Scientist: The target is a putative bacterial trans-aconitate 2-methyltransferase: MAVNPNWDPERYARDAAFVPALAAPVVAWLAPEPGERILDLGCGDGTLSLELVAAGATVVGIDSSPEMVRRARARGLDVREMDARELPFVAEFDAVFSNAVLHWIRDGMDAVIQGVARALRPGGRFVGEMGGFGNVAAIATGLLAVLARHGIDGRPLVPWTFPSPPRWRERLERHGLEVERLELVPRPTRLDAGLRAWLELFAGPMLTALPQDERDQAIAEVEELLAPALRDEDGRWWADYVRLRFRARRPATAGS

The starting minibinder is: SEEEEDREVFNEAMKNAKKFFKNVYKKFKAVPGEEEEEDLKELKEKAFKMGKSIQEKYDKGETFRELTGDFQKLYALSFKYKYKEKELAAR

A model of the two together, with the target as the first chain:
């Protein structure tokens, strides 16, 4: 279970509001059509699910966070608390959609993809976007370096997995999905709330390895180290995102 | 209690659906023309009827989960708005 111990849904809604706006290209790859039944895998507060519903799809969402499930259900959505590694669906969906979630799943990704393949109708599609190879390399390396200065080996604490295109293709194909599109997309993104807010929201598992009274200083050290690379001439911070966007299909004759 | 949680979620879902529709109406109203005025009137009438139907079903004992399909049909009324938004962006 990929859990950020400092997870705060209201803080996420405020400080990560850019996440749904950046999803337009992967939603275009999904190409939802009226009458389709779509699983939103890791739907969060339901913001993108509502866009799929507005496109005429029937959406079922899942998320492992009870608070996110509550928020999404409060929007009238069919959202269920569920571990993506234990999907119960069989040949139910025209598409499975996942945005900004899969890179949080460090263990059990094969179970997730196997469950997705089983949940899709024959001919159905799995479309998503996640952090890929090289994603937040500057941020992650800077944080590892600062943790090392504080006597902490941060490598086992990294909460993400960022696969390369060949490895992601291999994993999808291992479970019978045919990869139709797969792109690694550099996407530097301005952090309107700054790098500190980003670290507090997304890097909690690494930061909590430090004593509480050392965390503010360590974040300041990360900021100082990374400013030449990630702070622009106007003083604004950027995340060095690299996204892996994919579309794969369950063959029409598989599992009939 | 489960009954209290279900009622809280339903009430919040109704509130949020009304807010969502209000925002769709506001954006749709910004489109000039009499055809757009009639489309907006139709949207408001359908949304009102569906919202009333959802409330009546809930009052008669349907659960929030049984009504999520109805909520999604209500949101789907905004499909014309989504289409109009694309048309405006293309101009």
């Amino acid at each position: 279970m990929a859990v950020n111990p400092n997870w705060d849904p209201e803080r996420y809604a405020r400080d990560a509001a850019f996440v749904p706006a950046l999803a337009a290209p992967v939603v275009a790859w999904l190409a939802p059509e009226p009458g389709e039944r779509i699983l939103d895998l890791g739907c969060g507060d339901g913001t993108l699910s509502l866009e799929l519903v507005a496109a005429g799809a029937t959406v079922v969402g899942i998320d492992s966070s009870p608070e996110m499930v509550r928020r999404a259900r409060a929007r009238g959505l069919d959202v269920r608390e569920m571990d993506a590694r234990e999907l119960p669906f069989v040949a139910e969906f025209d598409a499975v959609f996942s945005n900004a979630v899969l890179h949080w799943i460090r263990d059990g990704m094969d179970a997730v993809i196997q469950g997705v393949a089983r949940a899709l109708r024959p001919g159905g599609r799995f479309v998503g976007e996640m952090g890929g190879f090289g994603n937040v390399a500057a941020i992650a390396t800077g944080l590892l370096a600062v943790l090392a200065r504080h006597g902490i080996d941060g490598r086992p604490l990294v909460p993400w997995t960022f696969p390369s295109p060949p490895r992601w293709r291999e994993r999808l194909e291992r479970h019978g999905l045919e990869v139709e599109r797969l792109e690694l997309v550099p996407r530097p993104t301005r952090l309107d709330a700054g790098l500190r807010a980003w670290l507090e929201l997304f890097a909690g598992p690494m930061l909590t390895a430090l004593p509480q009274d050392e965390r503010d200083q360590a974040i300041a050290e990360v900021e100082e180290l990374l400013a030449p690379a990630l702070r622009d001439e106007d003083g604004r911070w950027w995340a060095d995102y690299v996204r892996l966007r994919f579309r794969a299909r369950r063959p029409a004759t598989a599992g009939s | 209690s489960e009954e209290e949680e279900d009622r809280e979620v339903f009430n919040e879902a109704m509130k949020n659906a009304k807010k969502f529709f209000k925002n769709v109406y506001k954006k749709f109203k910004a489109v000039p023309g009499e055809e757009e005025e009639e489309d907006l009137k139709e949207l408001k009438e359908k949304a009102f009827k569906m919202g009333k139907s959802i409330q009546e079903k809930y009052d008669k004992g349907e659960t929030f989960r049984e009504l999520t399909g109805d909520f999604q049909k209500l949101y789907a009324l905004s499909f014309k708005y989504k289409y109009k938004e694309k048309e405006l962006a293309a101009r």

All structures and binding changes here are computed, not measured.

Is predicted binding better with the binder carrying isoleucine in place of Val9, valine in place of Phe64 and tyrosine in place of Phe79?

Colleague: Much better, and this becomes the current lead. Larger Ile9 extends its packing from target Arg73 to Arg70 and Ala74, which may help. Val64 only grazes target Arg73, and Tyr79 keeps phenylalanine's contacts with target Pro34 and Ala55. No swap can be credited alone.

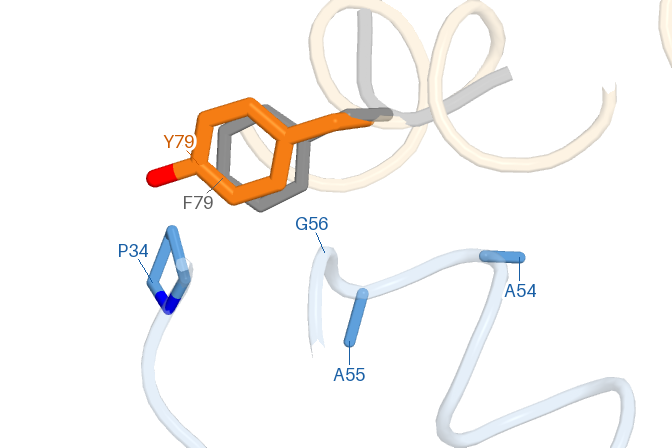
Tyrosine in place of Phe79 near target Pro34 and Ala55, with the old side chain gray, the new orange and target residues blue. The close-ups each come from a single predicted structure, whose polar contacts are dashed; the description keeps to bonds found in a majority of the models.

Scientist: Do valine in place of Ile9, phenylalanine in place of Val64 and serine in place of Thr68 reduce predicted affinity?

Colleague: Yes, sharply. Thr68 rests against target Gly76, Leu77 and Asp78, and serine lacks its methyl group. But the variant has no reliable docking position, so contacts can't explain the drop.

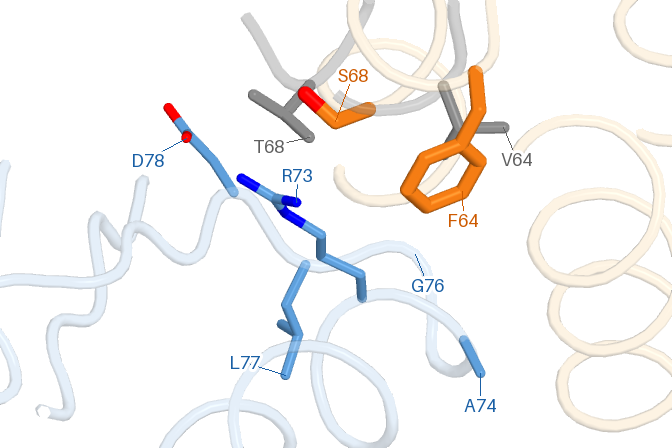
Serine in place of Thr68 and phenylalanine in place of Val64, near target Arg73, Gly76 and Asp78.

Scientist: With methionine in place of both Ile9 and Tyr79, serine in place of Glu12 and tryptophan in place of Phe20, is modelled binding tightened or loosened?

Colleague: Greatly loosened, with no dependable placement. Serine can't keep Glu12's salt bridge to target Arg70, and tryptophan may crowd target Leu50, where Phe20 sits.

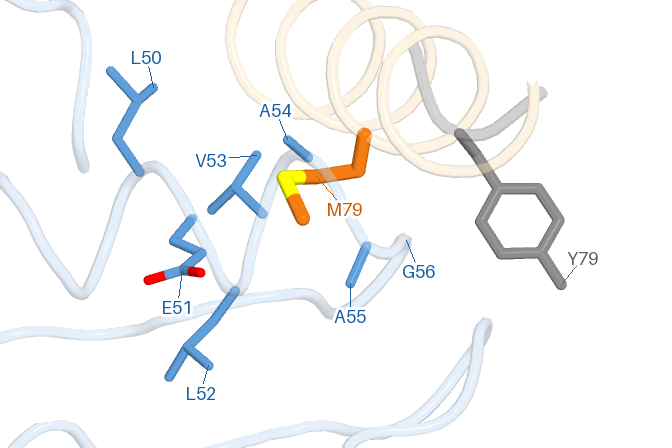
Methionine in place of Tyr79, overlaid on the earlier pose near target Ala54 and Ala55.

Scientist: Is predicted binding better after phenylalanine in place of Leu43, threonine in place of Lys46 and alanine in place of Tyr79?

Colleague: Better, yes, and all three carry forward. Positions 43 and 46 make no lasting target contact. Ala79 gives up target Pro34 but keeps Ala55, and the binder shifts, its Ser78 hydrogen-bonding to target Ala54's backbone. Removing the ring may let that helix settle closer.

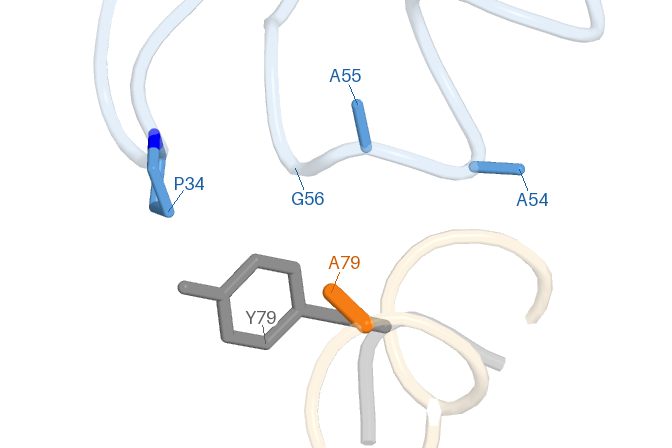
Alanine in place of Tyr79, near target Pro34, Ala54 and Ala55.

Scientist: Do valine in place of Ile9, methionine in place of Ala17 and serine in place of Thr68 reduce expected affinity?

Colleague: Yes, they reduce it. Val9 still touches target Arg73 and Ala74, and Met17 finds no steady partner. As the binder shifts, Ser68 keeps target Asp78 but loses Leu77, a possible cost in this setting.

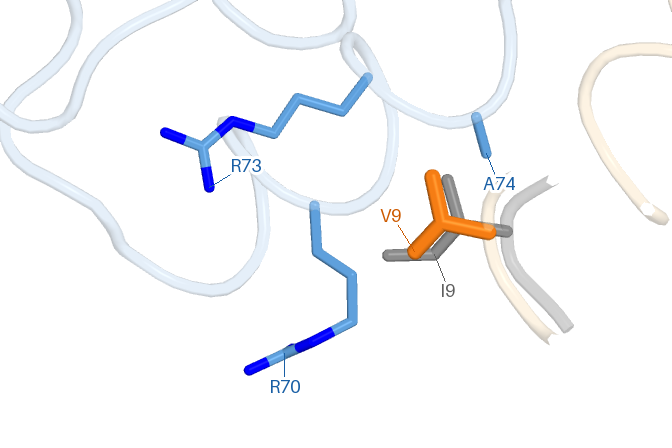
Valine in place of Ile9, near target Arg73 and Ala74.

Scientist: Take glutamate in place of Phe20, serine in place of both Arg65 and Ala76, and histidine in place of Gln72. Is modelled binding tighter or looser?

Colleague: Far looser, and the docking is uncertain. Glutamate puts charge where Phe20 covers nonpolar target Leu50 and Ala54. Histidine may also miss the hydrogen bond Gln72 makes to target Val59's backbone.

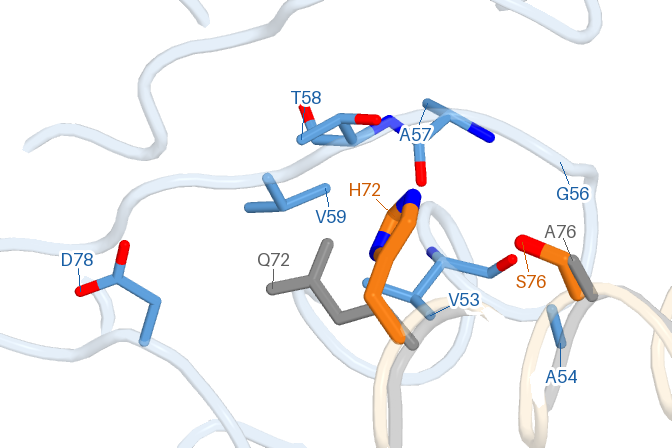
Histidine in place of Gln72 and serine in place of Ala76, overlaid on the earlier pose near target Val53 and Val59.

Scientist: Does predicted binding improve with lysine in place of Glu5, threonine in place of Ala13, phenylalanine in place of Tyr75 and leucine in place of Ala76?

Colleague: No, it's much worse, without a credible pose. Phenylalanine lacks the hydroxyl that presumably bonds Tyr75 to target Arg75's backbone. Ala13 lies close against target Ala74, so branched threonine may not fit.

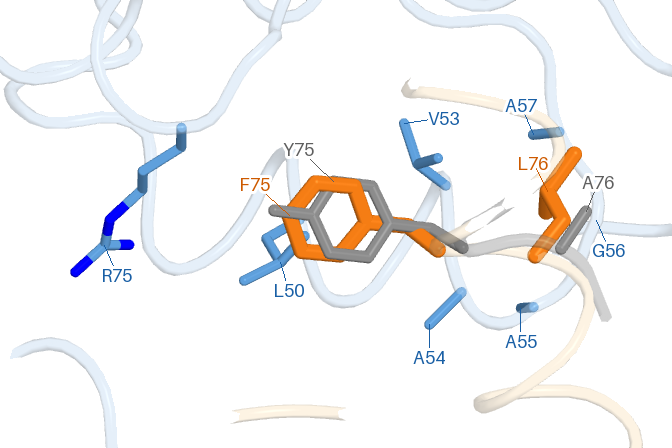
Phenylalanine in place of Tyr75 and leucine in place of Ala76, overlaid on the earlier pose near target Val53 and Arg75.

Scientist: Does predicted affinity fall with serine in place of Glu12, phenylalanine in place of Asn16, arginine in place of Phe20 and asparagine in place of Thr68?

Colleague: Yes, steeply, and no placement is trustworthy. Phenylalanine's side chain can't reproduce Asn16's hydrogen bond to target Ala74's backbone, and arginine brings charge to the nonpolar patch at target Leu50. Either could contribute.

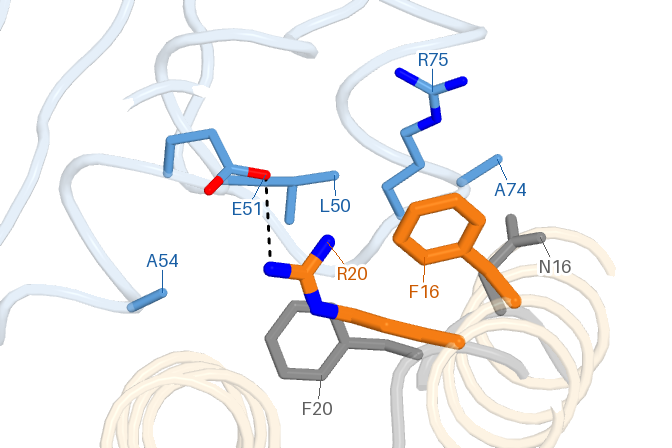
Phenylalanine in place of Asn16 and arginine in place of Phe20, near target Leu50 and Ala74.

Scientist: Do proline in place of Glu12, glycine in place of Ala13, asparagine in place of Arg65 and glutamine in place of Thr68 tighten or loosen modelled binding?

Colleague: They loosen it greatly, leaving the pose unresolved. Proline and glycine tend to destabilize helices, and here they replace residues lying against target Ala74, so that stretch may lose its shape.

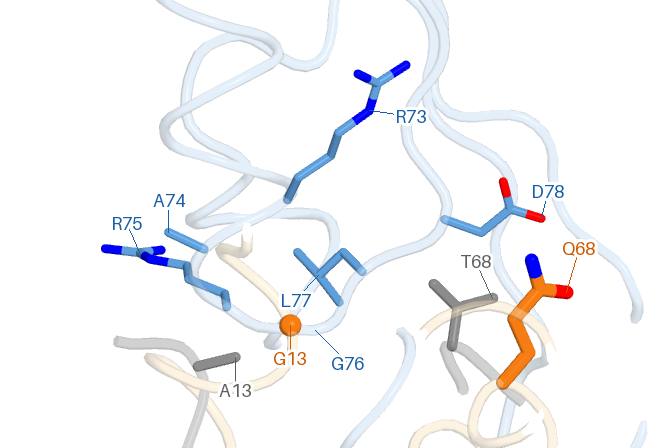
Glutamine in place of Thr68 and glycine in place of Ala13, overlaid on the earlier pose near target Ala74 and Asp78.

Scientist: Is predicted binding better after methionine in place of Ile9, serine in place of Glu12 and leucine in place of Tyr75?

Colleague: It's far worse, with no convincing fit. Tyr75 both covers target Leu50 and Val53 and bonds to target Arg75's backbone. Leucine is hydrophobic but shorter, with no hydroxyl, though the other swaps may share the blame.

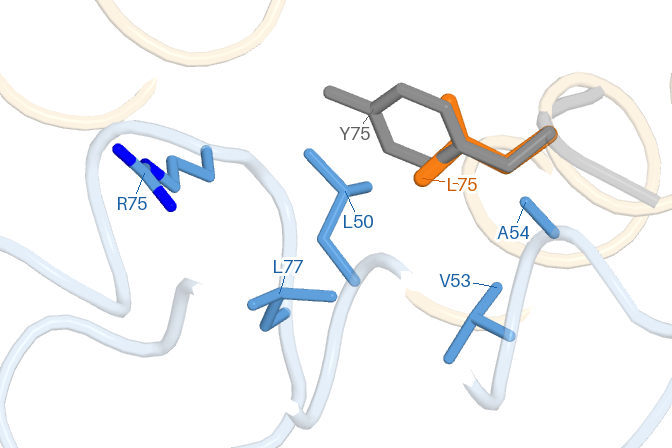
Leucine in place of Tyr75, overlaid on the earlier pose near target Leu50, Val53 and Arg75.

Scientist: Do valine in place of Ile9, alanine in place of Phe21, phenylalanine in place of Val64 and serine in place of Thr68 reduce expected affinity?

Colleague: No, they raise it, and this becomes the current lead. The binder docks differently. Phe64 spreads over target Arg73, Gly76 and Leu77, where valine hardly reached Arg73. Ser68 hydrogen-bonds to the backbone of target Gly76 and Asp78, while Val9 keeps only target Arg73.

Three of these swaps fared badly in the second step. The differences now are Ala21, which has no steady target contact, and the inherited Phe43, Thr46 and Ala79. These may permit the new fit.

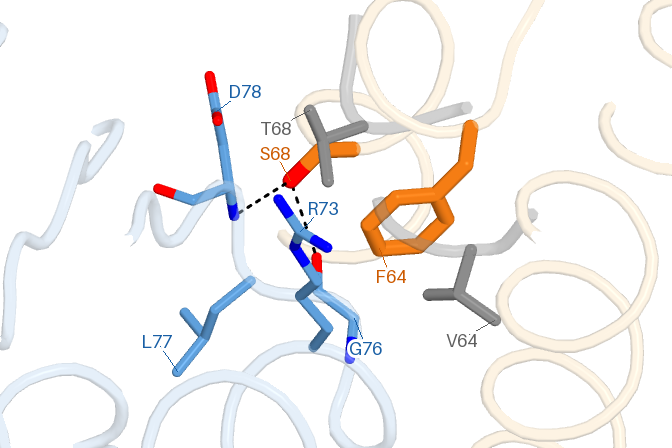
Serine in place of Thr68 and phenylalanine in place of Val64, near target Gly76, Leu77 and Asp78.

Scientist: With glutamate in place of both Lys15 and Ala30, and methionine in place of Ala17, is modelled binding tightened or loosened?

Colleague: Seemingly neither, so the current lead stays. The pose moves, but neither glutamate engages the target, and Met17 just brushes target Arg75.

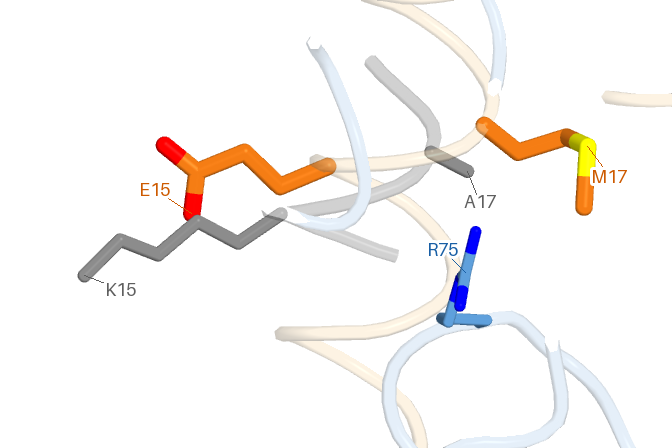
Methionine in place of Ala17 and glutamate in place of Lys15, with target Arg75.

Scientist: Is predicted binding better with aspartate in place of Glu12, serine in place of Phe71, leucine in place of Ala79 and alanine in place of Tyr81?

Colleague: No, much worse, and it can't be placed reliably. Aspartate may be too short for Glu12's salt bridge to target Arg70, and serine removes the ring lying on target Gly76.

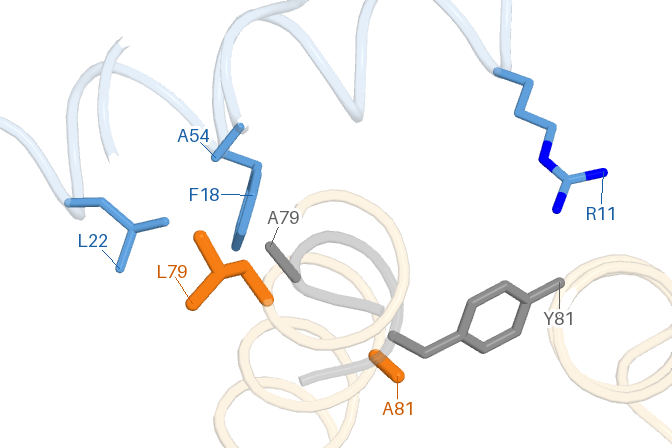
Leucine in place of Ala79 and alanine in place of Tyr81, overlaid on the earlier pose near target Arg11 and Ala54.

Scientist: Do leucine in place of Phe71, glutamate in place of Gln72, glutamine in place of Ala79 and arginine in place of Glu87 lower predicted affinity?

Colleague: Yes, heavily, with no clear docking position. Gln72 nestles against target Val53 and Leu77 while bonding to target Val59's backbone. Glutamate has a similar shape but lacks the amide donor and may bury a charge.

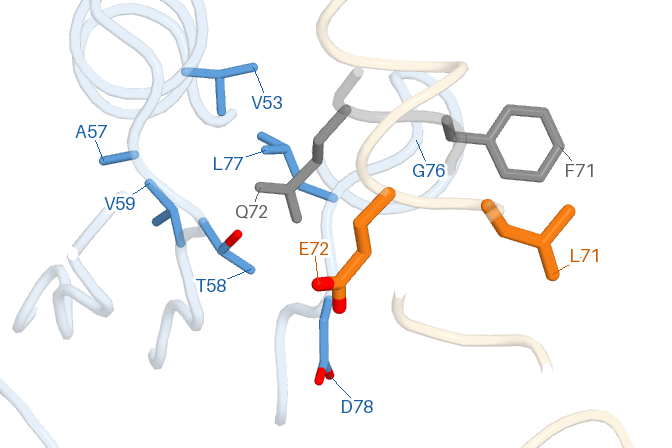
Glutamate in place of Gln72 and leucine in place of Phe71, overlaid on the earlier pose near target Val59 and Gly76.

Scientist: With threonine in place of both Val9 and Ser68, glutamine in place of Arg65 and lysine in place of Tyr83, is modelled binding tighter or looser?

Colleague: Much looser. Thr9 keeps target Arg73, but Thr68 lacks serine's backbone bonds to target Gly76 and Asp78. Gln65 trades a salt bridge with target Asp78 for hydrogen bonds to it and Arg73. Lys83 loses tyrosine's contact with target Phe18, and as the binder shifts, Glu12's salt bridge goes too. The losses probably add up.

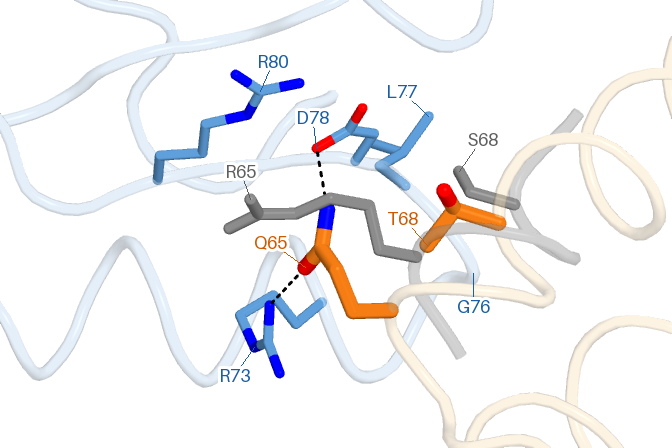
Glutamine in place of Arg65 and threonine in place of Ser68, near target Arg73, Gly76 and Asp78.

Scientist: Is predicted binding better after aspartate in place of both Glu42 and Glu87, and glutamate in place of Tyr75?

Colleague: It's far worse, and the pose is in doubt. Glutamate puts charge against hydrophobic target Leu50 and Val53, while shortening Glu42 may break its salt bridge with target Arg11.

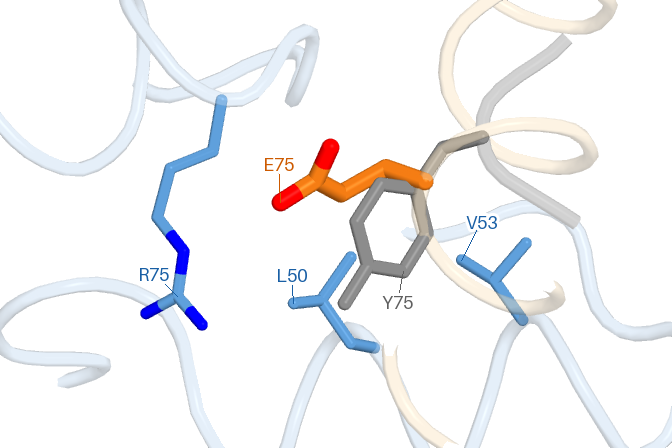
Glutamate in place of Tyr75, near target Leu50 and Val53.

Scientist: Does glutamate in place of Lys15, Ser53 and Asp70 reduce expected affinity?

Colleague: No, it stays about the same, as does the current lead. None of these positions holds a target contact, though the binder shifts and its Tyr83 leaves target Phe18.

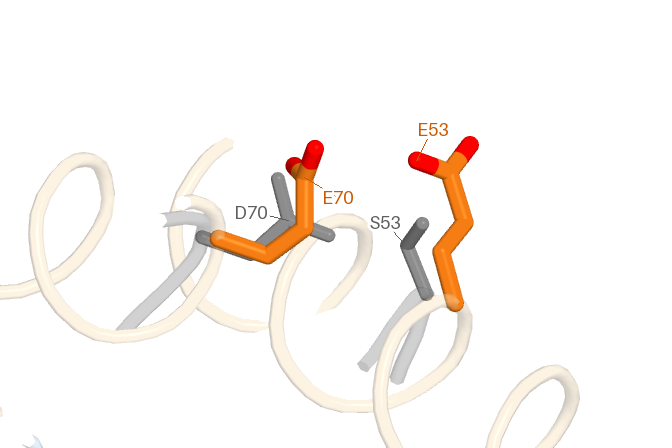
Glutamate in place of Asp70 and Ser53, with no target residue close enough to draw.

Scientist: Which design is best overall?

Colleague: The one from the eleventh step, predicted to bind far better than the start: SEEEEDREVFNEAMKNAKKFAKNVYKKFKAVPGEEEEEDLKEFKETAFKMGKSIQEKYDKGETFRELSGDFQKLYALSAKYKYKEKELAAR

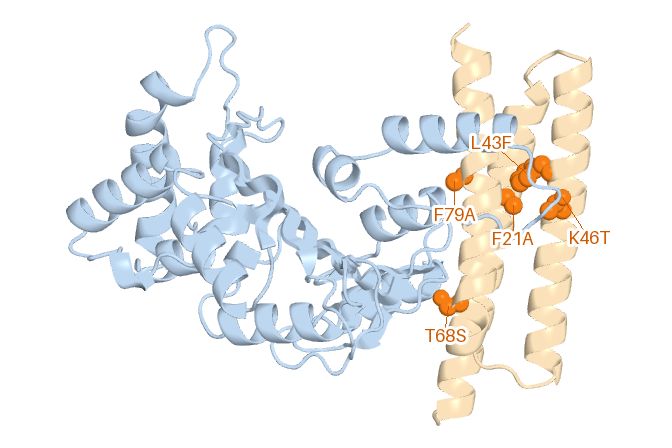
The final complex, with the target pale blue, the binder pale orange and side chains differing from the start as orange spheres.

Scientist: What does this target want from a binder?

Colleague: The predictions favor aromatic rings on its nonpolar surfaces: binder Phe64 and Phe71 over the target's Gly76 loop, Tyr75 on target Leu50 and Val53, and Tyr83 on target Phe18. They favor neutral hydrogen-bonding side chains at its exposed backbone: binder Asn16 to target Ala74, Gln72 to target Val59 and, in this pose, small Ser68 to target Gly76 and Asp78.

Long charged side chains supply the salt bridges, binder Glu12 to target Arg70, Glu42 to target Arg11 and Arg65 to target Asp78. Small nonpolar residues suit binder positions 9, 76 and 79 in the final design.

The predictions argue against charge on the hydrophobic patch, shortened salt-bridge partners and helix breakers beside target Ala74. Every swap came with others, so each preference is an inference, and it may change with the pose.